# An Antibody Fv Against an Hsp20/Alpha Crystallin Family Protein

Target, an Hsp20/alpha crystallin family protein from Gammaproteobacteria: MATRKIDKNDWQHYFDHLSSVMPTFLTEIEVAGLDIGDQVEGEWVPLTGISYDPNDDVLTVEIDNGKVLHNIRNPQEVVVDEDDAGLHSIEVKCGYGHLHILKLKTPLDLPPAK

Starting antibody Fv, with heavy-chain residues marked H: and light-chain residues L:, each chain numbered sequentially: VH: EVQLQQSGPELVKPGASVKISCKASGYTFTSHIMNWVKQSHGKSLEWIGDILISIGLTSYNQKFKARATLTVDKSSSTAYMELRSLTSEDSAVYYCVKDGREDGYRHGLDVWGTGTTVTVSS VL: DIVMTQSPASLAVSLGQRATISCRASKSVPPPSEKKWHWYQQKPGQPPKLLIYLASNLQSGVPVRFSGSGSGTDFTLNIHPVEEEDVATYYCQHSFRALATFGSGTKLEIK

Every structure and every verdict on binding here is computed; nothing has been measured in the laboratory.

## H:D50V

Problem: H:Asp50 sits in CDR-H2, the second heavy-chain binding loop. What happens when a candidate replaces this acid with valine?

Solution: The substitution is expected to hurt badly, so the starting design remains the current lead. H:Asp50 hydrogen-bonds to target His13. Valine's side chain is purely hydrocarbon and cannot make that bond, which probably accounts for much of the loss. The model gives no trustworthy placement for the variant, so its new contacts cannot be read.

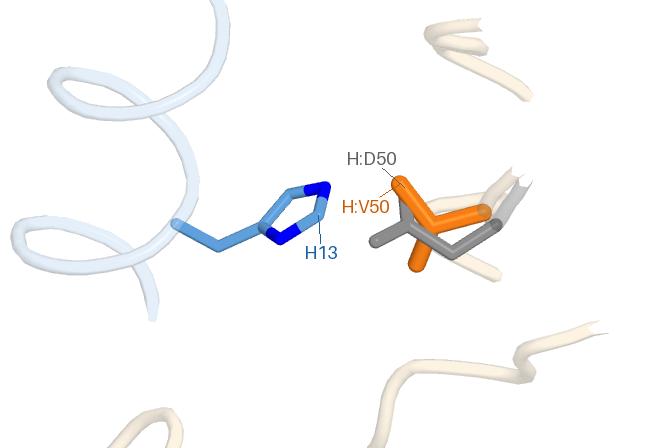
Close-up of H:D50V laid onto the earlier design's pose, with the old side chain gray, the new one orange and target His13 blue. The close-ups each come from a single predicted structure, whose polar contacts are dashed; only those that persist from model to model count as bonds in the text.

## L:P32Y

Problem: L:Pro32 lies in CDR-L1. Does a large aromatic residue serve better here?

Solution: No; the candidate is expected to hurt, and proline stays. L:Pro32 rests against target Ser51 and Asp53. The variant's pose is too uncertain to show what tyrosine touches. One possible reason is that proline stiffens the loop and tyrosine gives that up.

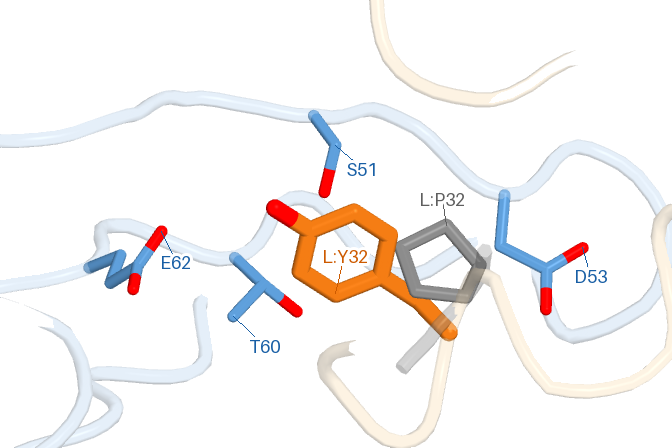
Close-up of L:P32Y laid onto the earlier design's pose, with target Ser51, Asp53, Thr60 and Glu62.

## H:G104M

Problem: H:Gly104 is in CDR-H3, and glycine has no side chain. What does a long, flexible methionine do in its place?

Solution: It is expected to hurt badly, and the current lead is unchanged. Glycine only grazes target Pro54, so little direct contact is at stake. The likelier trouble is methionine's bulk in a tight spot, although no reliable pose exists to confirm it.

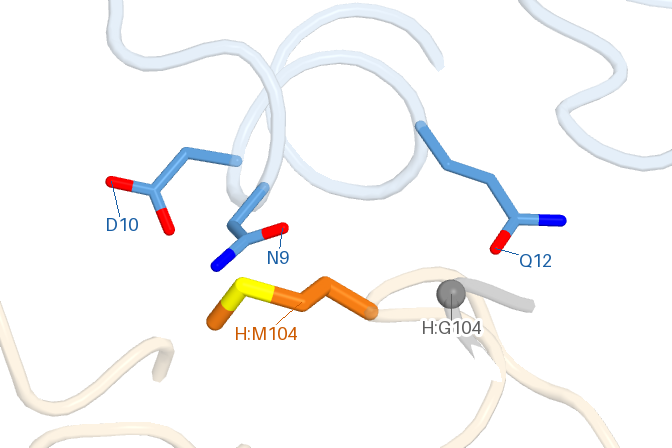
Close-up of H:G104M laid onto the earlier design's pose, with target Asn9, Asp10 and Gln12.

## H:G56D

Problem: H:Gly56 is in CDR-H2. How does the design respond to a negative charge at this position?

Solution: This substitution is expected to help, and the candidate becomes the current lead, carrying H:Asp56 forward. The contacts do not explain why. Glycine just grazes target Ala113, and the new aspartate has no lasting contact with the target. Elsewhere, L:Arg97 no longer packs against Asp16, and L:Ala98 loses a backbone-to-backbone hydrogen bond with that same residue.

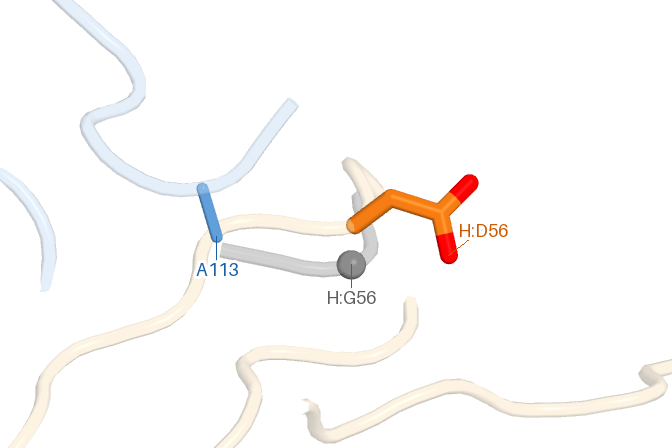
Close-up of H:G56D, with target Ala113.

## H:I55L

Problem: H:Ile55 is next to the new aspartate in CDR-H2. Does it matter which of two similar greasy side chains sits here?

Solution: Hardly; the candidate is expected to perform about the same, and isoleucine is kept. Isoleucine lightly touches target Arg4, Asp10 and Tyr14, while leucine settles against Asp10. The two side chains are equal in size and greasiness, which fits the flat result.

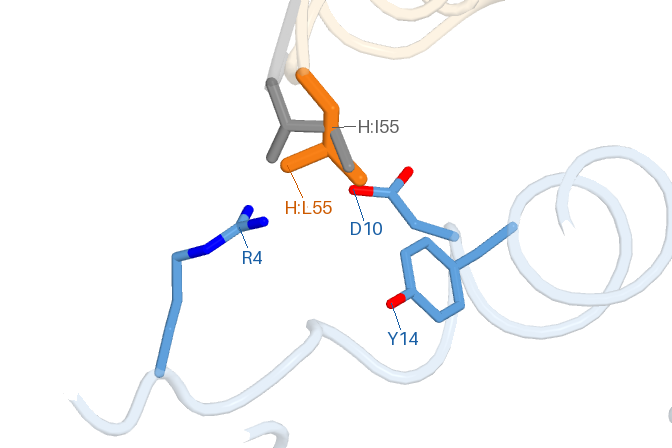
Close-up of H:I55L, with target Arg4, Asp10 and Tyr14.

## L:R97S

Problem: L:Arg97 is in CDR-L3. Can a short, uncharged serine take over its work?

Solution: It is expected to hurt badly, so arginine stays. The arginine side chain forms a salt bridge with target Glu62, hydrogen-bonds to the backbone of Ser19 and Thr48, and packs against Ser19. Serine has no charge to pair with Glu62 and is much shorter, a likely reason for the drop. The variant itself is not modelled reliably enough to list its contacts.

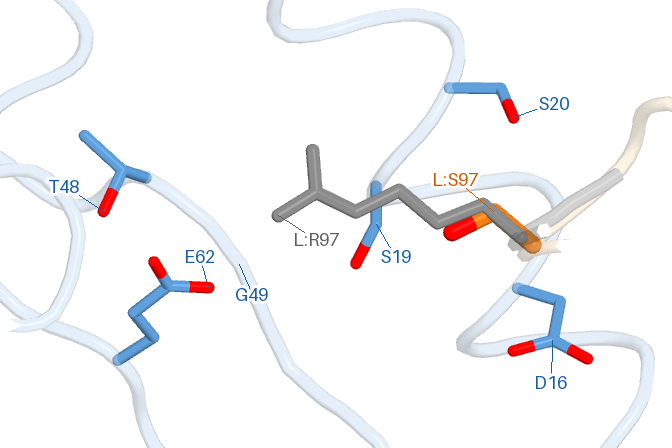
Close-up of L:R97S laid onto the earlier design's pose, with target Asp16, Ser19, Ser20, Thr48, Gly49 and Glu62.

## H:L52N

Problem: H:Leu52 is in CDR-H2. What if a polar side chain of similar size replaces it?

Solution: The substitution is expected to hurt badly, and leucine remains in the current lead. H:Leu52 packs against target Asp10 and His13. Asparagine is far less greasy, so it probably makes a poorer packing surface, but the uncertain pose leaves its actual contacts unknown.

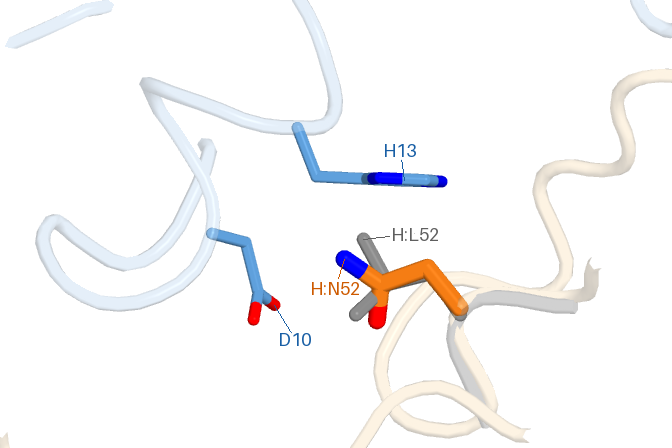
Close-up of H:L52N laid onto the earlier design's pose, with target Asp10 and His13.

## L:L99S

Problem: L:Leu99 follows closely after L:Arg97 in CDR-L3. Is its greasy side chain needed?

Solution: It seems so, since serine is expected to hurt and the candidate is set aside. The contacts explain little: leucine only brushes target Ser20, serine has no steady contact, and L:Arg97 even gains packing on Ser20. Leucine's value may lie in greasy bulk that serine lacks.

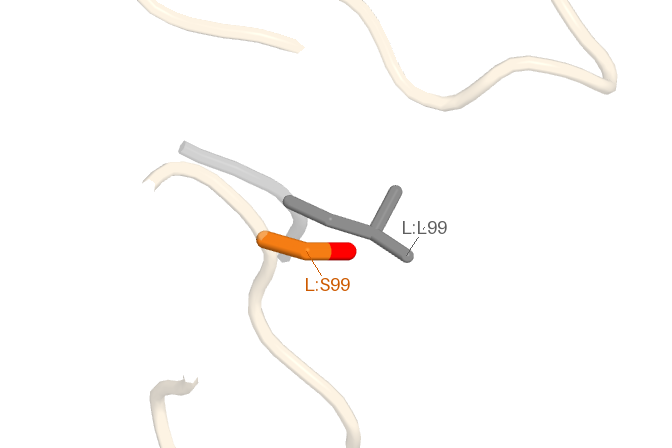
Close-up of L:L99S, where no target residue is close enough to be drawn.

## H:R106E

Problem: H:Arg106 is in CDR-H3. What follows from reversing its charge?

Solution: The reversal is expected to help, and H:Glu106 joins H:Asp56 in the current lead. The reason is not visible in the contacts. Arginine and glutamate alike hydrogen-bond to target His13 through the side chain and to Gln12 through the backbone, and glutamate also ends up near the like-charged Asp16. Around it, the H:Gly104 backbone gains a hydrogen bond to Asn9, while the light chain trades some contacts for others: L:Arg97 and L:Ala98 gain packing on Ser20 and Asp16 but lose hydrogen bonds to Ser19 and Ser20.

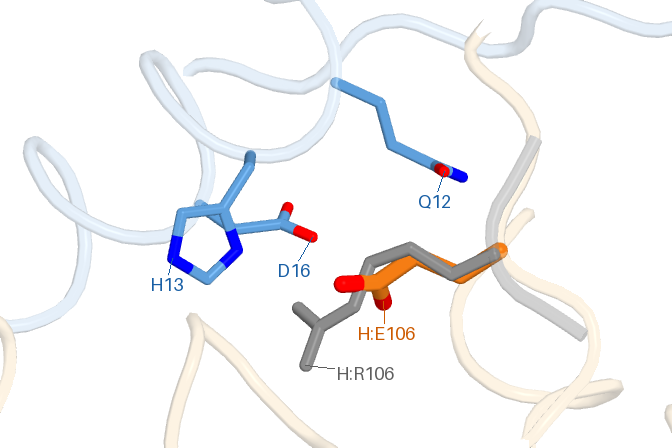
Close-up of H:R106E, with target Gln12, His13 and Asp16.

## H:L52F

Problem: H:Leu52 is still leucine in the current lead. Does a larger, aromatic side chain improve its packing?

Solution: The candidate is expected to hurt badly, and leucine stays. Phenylalanine does touch more, packing on target Tyr14 and His17 as well as Asp10 and His13, and H:Ile51 and H:Ile55 gain packing too. Yet H:Asp50 loses its hydrogen bond to His13, and the backbones of H:Ser31 and H:Gly104 lose theirs to Asn9. The larger ring may be pushing its neighbors out of place.

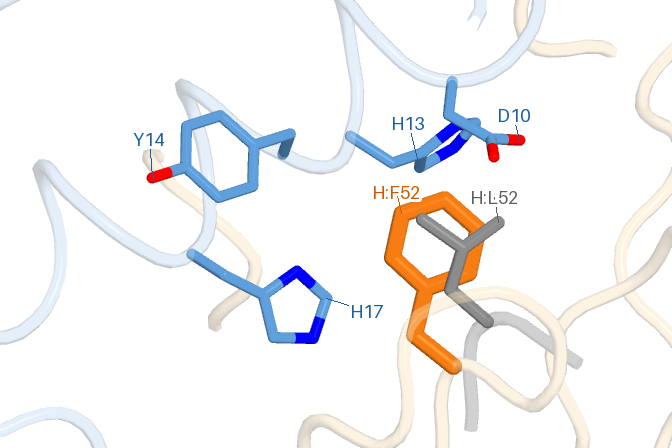
Close-up of H:L52F, with target Asp10, His13, Tyr14 and His17.

## H:E106K

Problem: H:Glu106 now sits near target Asp16. Would a positively charged lysine suit the position better?

Solution: Lysine is expected to hurt, so glutamate is retained. It keeps the backbone hydrogen bond to target Gln12 but loses the side-chain bond to His13, a plausible part of the cost. The H:Gly104 backbone bond to Asn9 also disappears, though L:Arg97 and L:Ala98 recover hydrogen bonds to Ser19 and Ser20.

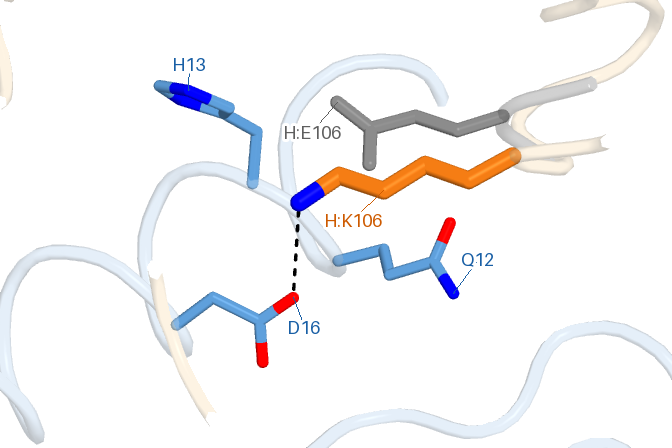
Close-up of H:E106K, with target Gln12, His13 and Asp16.

## H:Y105F

Problem: H:Tyr105 is in CDR-H3. What does its hydroxyl contribute, given that phenylalanine keeps the ring and drops only that group?

Solution: Removing it is expected to hurt, and tyrosine stays. Tyrosine packs on target Gln12, Pro54 and Asn55, whereas phenylalanine keeps only Pro54. The hydroxyl probably suits the polar Gln12 and Asn55. A salt bridge gained between H:Arg101 and Asp10 does not make up the difference.

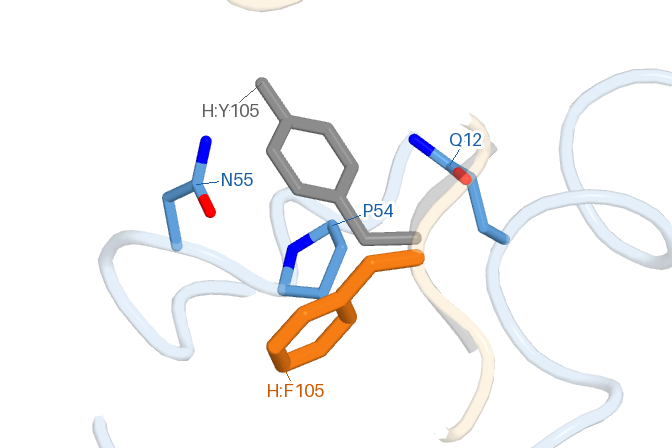
Close-up of H:Y105F, with target Gln12, Pro54 and Asn55.

## H:T58V

Problem: H:Thr58 is in CDR-H2. Does exchanging its hydroxyl for a methyl group matter?

Solution: The candidate is expected to do about as well as the current lead, which keeps threonine. Both side chains only skim target His17. They are nearly the same size, and the hydroxyl appears to have no important role.

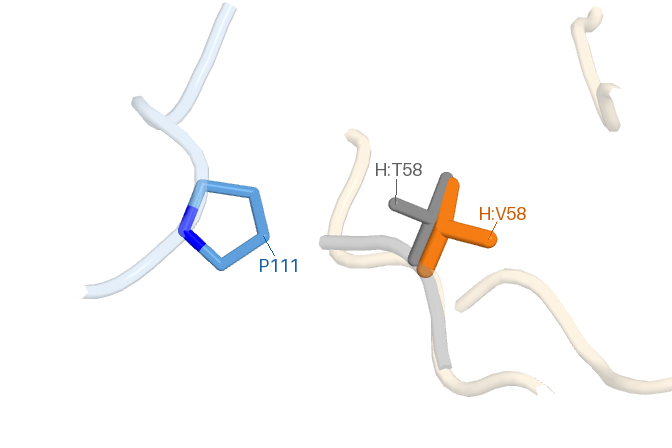
Close-up of H:T58V, with target Pro111.

## L:S33Y

Problem: L:Ser33, beside L:Pro32 in CDR-L1, has no steady contact with the target. What does tyrosine do there?

Solution: Tyrosine is expected to help, and L:Tyr33 enters the current lead alongside H:Asp56 and H:Glu106. It hydrogen-bonds to target Asp16 and packs on Asp16 and Ser51, probably because it offers both reach and a polar hydroxyl. H:Glu106 also gains packing on Gln12. In exchange, the H:Ser31 and H:Gly104 backbones lose hydrogen bonds to Asn9, and L:Pro32 no longer packs on Asp53.

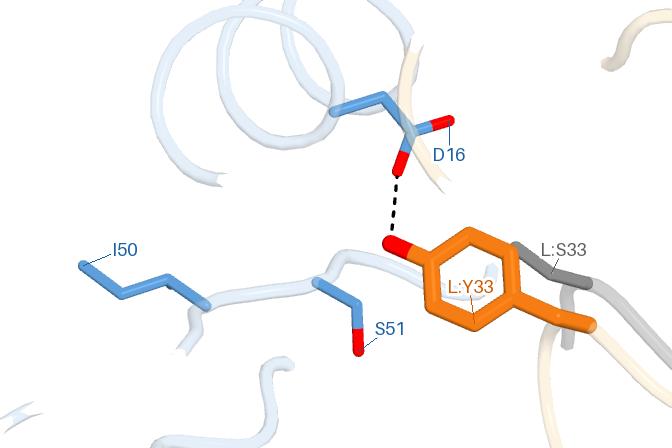
Close-up of L:S33Y, with target Asp16, Ile50 and Ser51.

## L:P32Y, beside L:Tyr33

Problem: L:Pro32 now has a tyrosine neighbor. How does a second tyrosine fare in this setting?

Solution: It is expected to hurt, and proline is kept. This time the contacts can be read, and they look richer: L:Pro32 packs only on target Ser51, while tyrosine packs on Ser51, Tyr52 and Asp53 and hydrogen-bonds to Gln12 and the backbone of Tyr52. H:Glu106 loses its packing on Gln12, but that alone hardly explains the result. Losing proline's stiffness remains a possible reason.

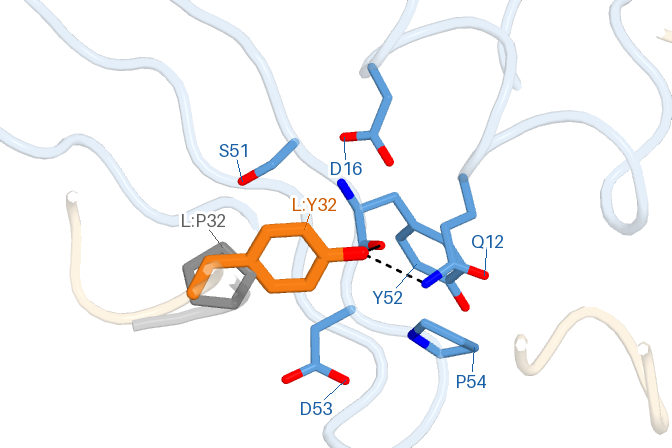
Close-up of L:P32Y, with target Gln12, Asp16, Ser51, Tyr52, Asp53 and Pro54.

## The Final Design

The last current lead is the overall best. It carries H:G56D, H:R106E and L:S33Y, and is expected to bind far better than the starting design.

Final antibody Fv: VH: EVQLQQSGPELVKPGASVKISCKASGYTFTSHIMNWVKQSHGKSLEWIGDILISIDLTSYNQKFKARATLTVDKSSSTAYMELRSLTSEDSAVYYCVKDGREDGYEHGLDVWGTGTTVTVSS VL: DIVMTQSPASLAVSLGQRATISCRASKSVPPPYEKKWHWYQQKPGQPPKLLIYLASNLQSGVPVRFSGSGSGTDFTLNIHPVEEEDVATYYCQHSFRALATFGSGTKLEIK

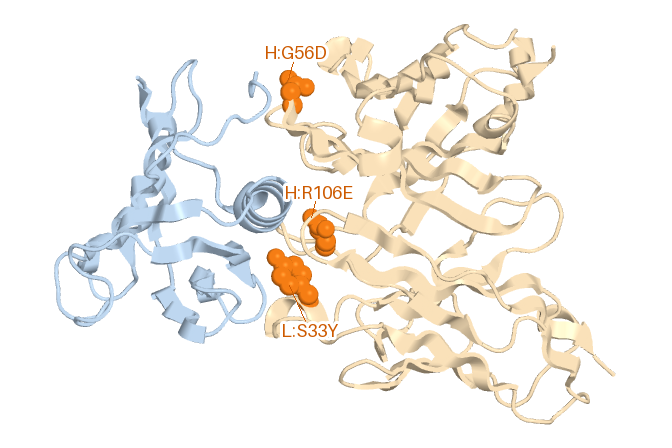
The whole final complex, with the target pale blue, the binder pale orange and the side chains that differ from the start shown as orange spheres.

## What This Target Wants From a Binder

The predictions favor a polar, charge-matched grip on the target's first helical stretch, around Asp10, His13 and Asp16, and on nearby Glu62. H:50 favors aspartate, which can hydrogen-bond to His13, over valine. L:97 favors arginine, whose length and charge reach Glu62 and the backbone of Ser19 and Thr48. L:33 favors tyrosine, which meets Asp16 and Ser51.

H:52 favors a medium-sized greasy side chain: polar asparagine and bulky phenylalanine both look much worse than leucine. H:105 favors tyrosine with its hydroxyl intact, and L:99 favors leucine over serine.

At H:106, glutamate is preferred to both arginine and lysine, for reasons the contacts leave unclear. At H:56, aspartate is preferred to glycine; in the final model it packs on Lys114, an oppositely charged partner, but that contact is absent when the substitution first appears. H:55 and H:58 tolerate close relatives of their present residues.

What to avoid is methionine at H:104, tyrosine in place of L:Pro32, and the assumption that more contacts mean a better binder. H:L52F and the second L:P32Y both add contacts, and both are still expected to hurt.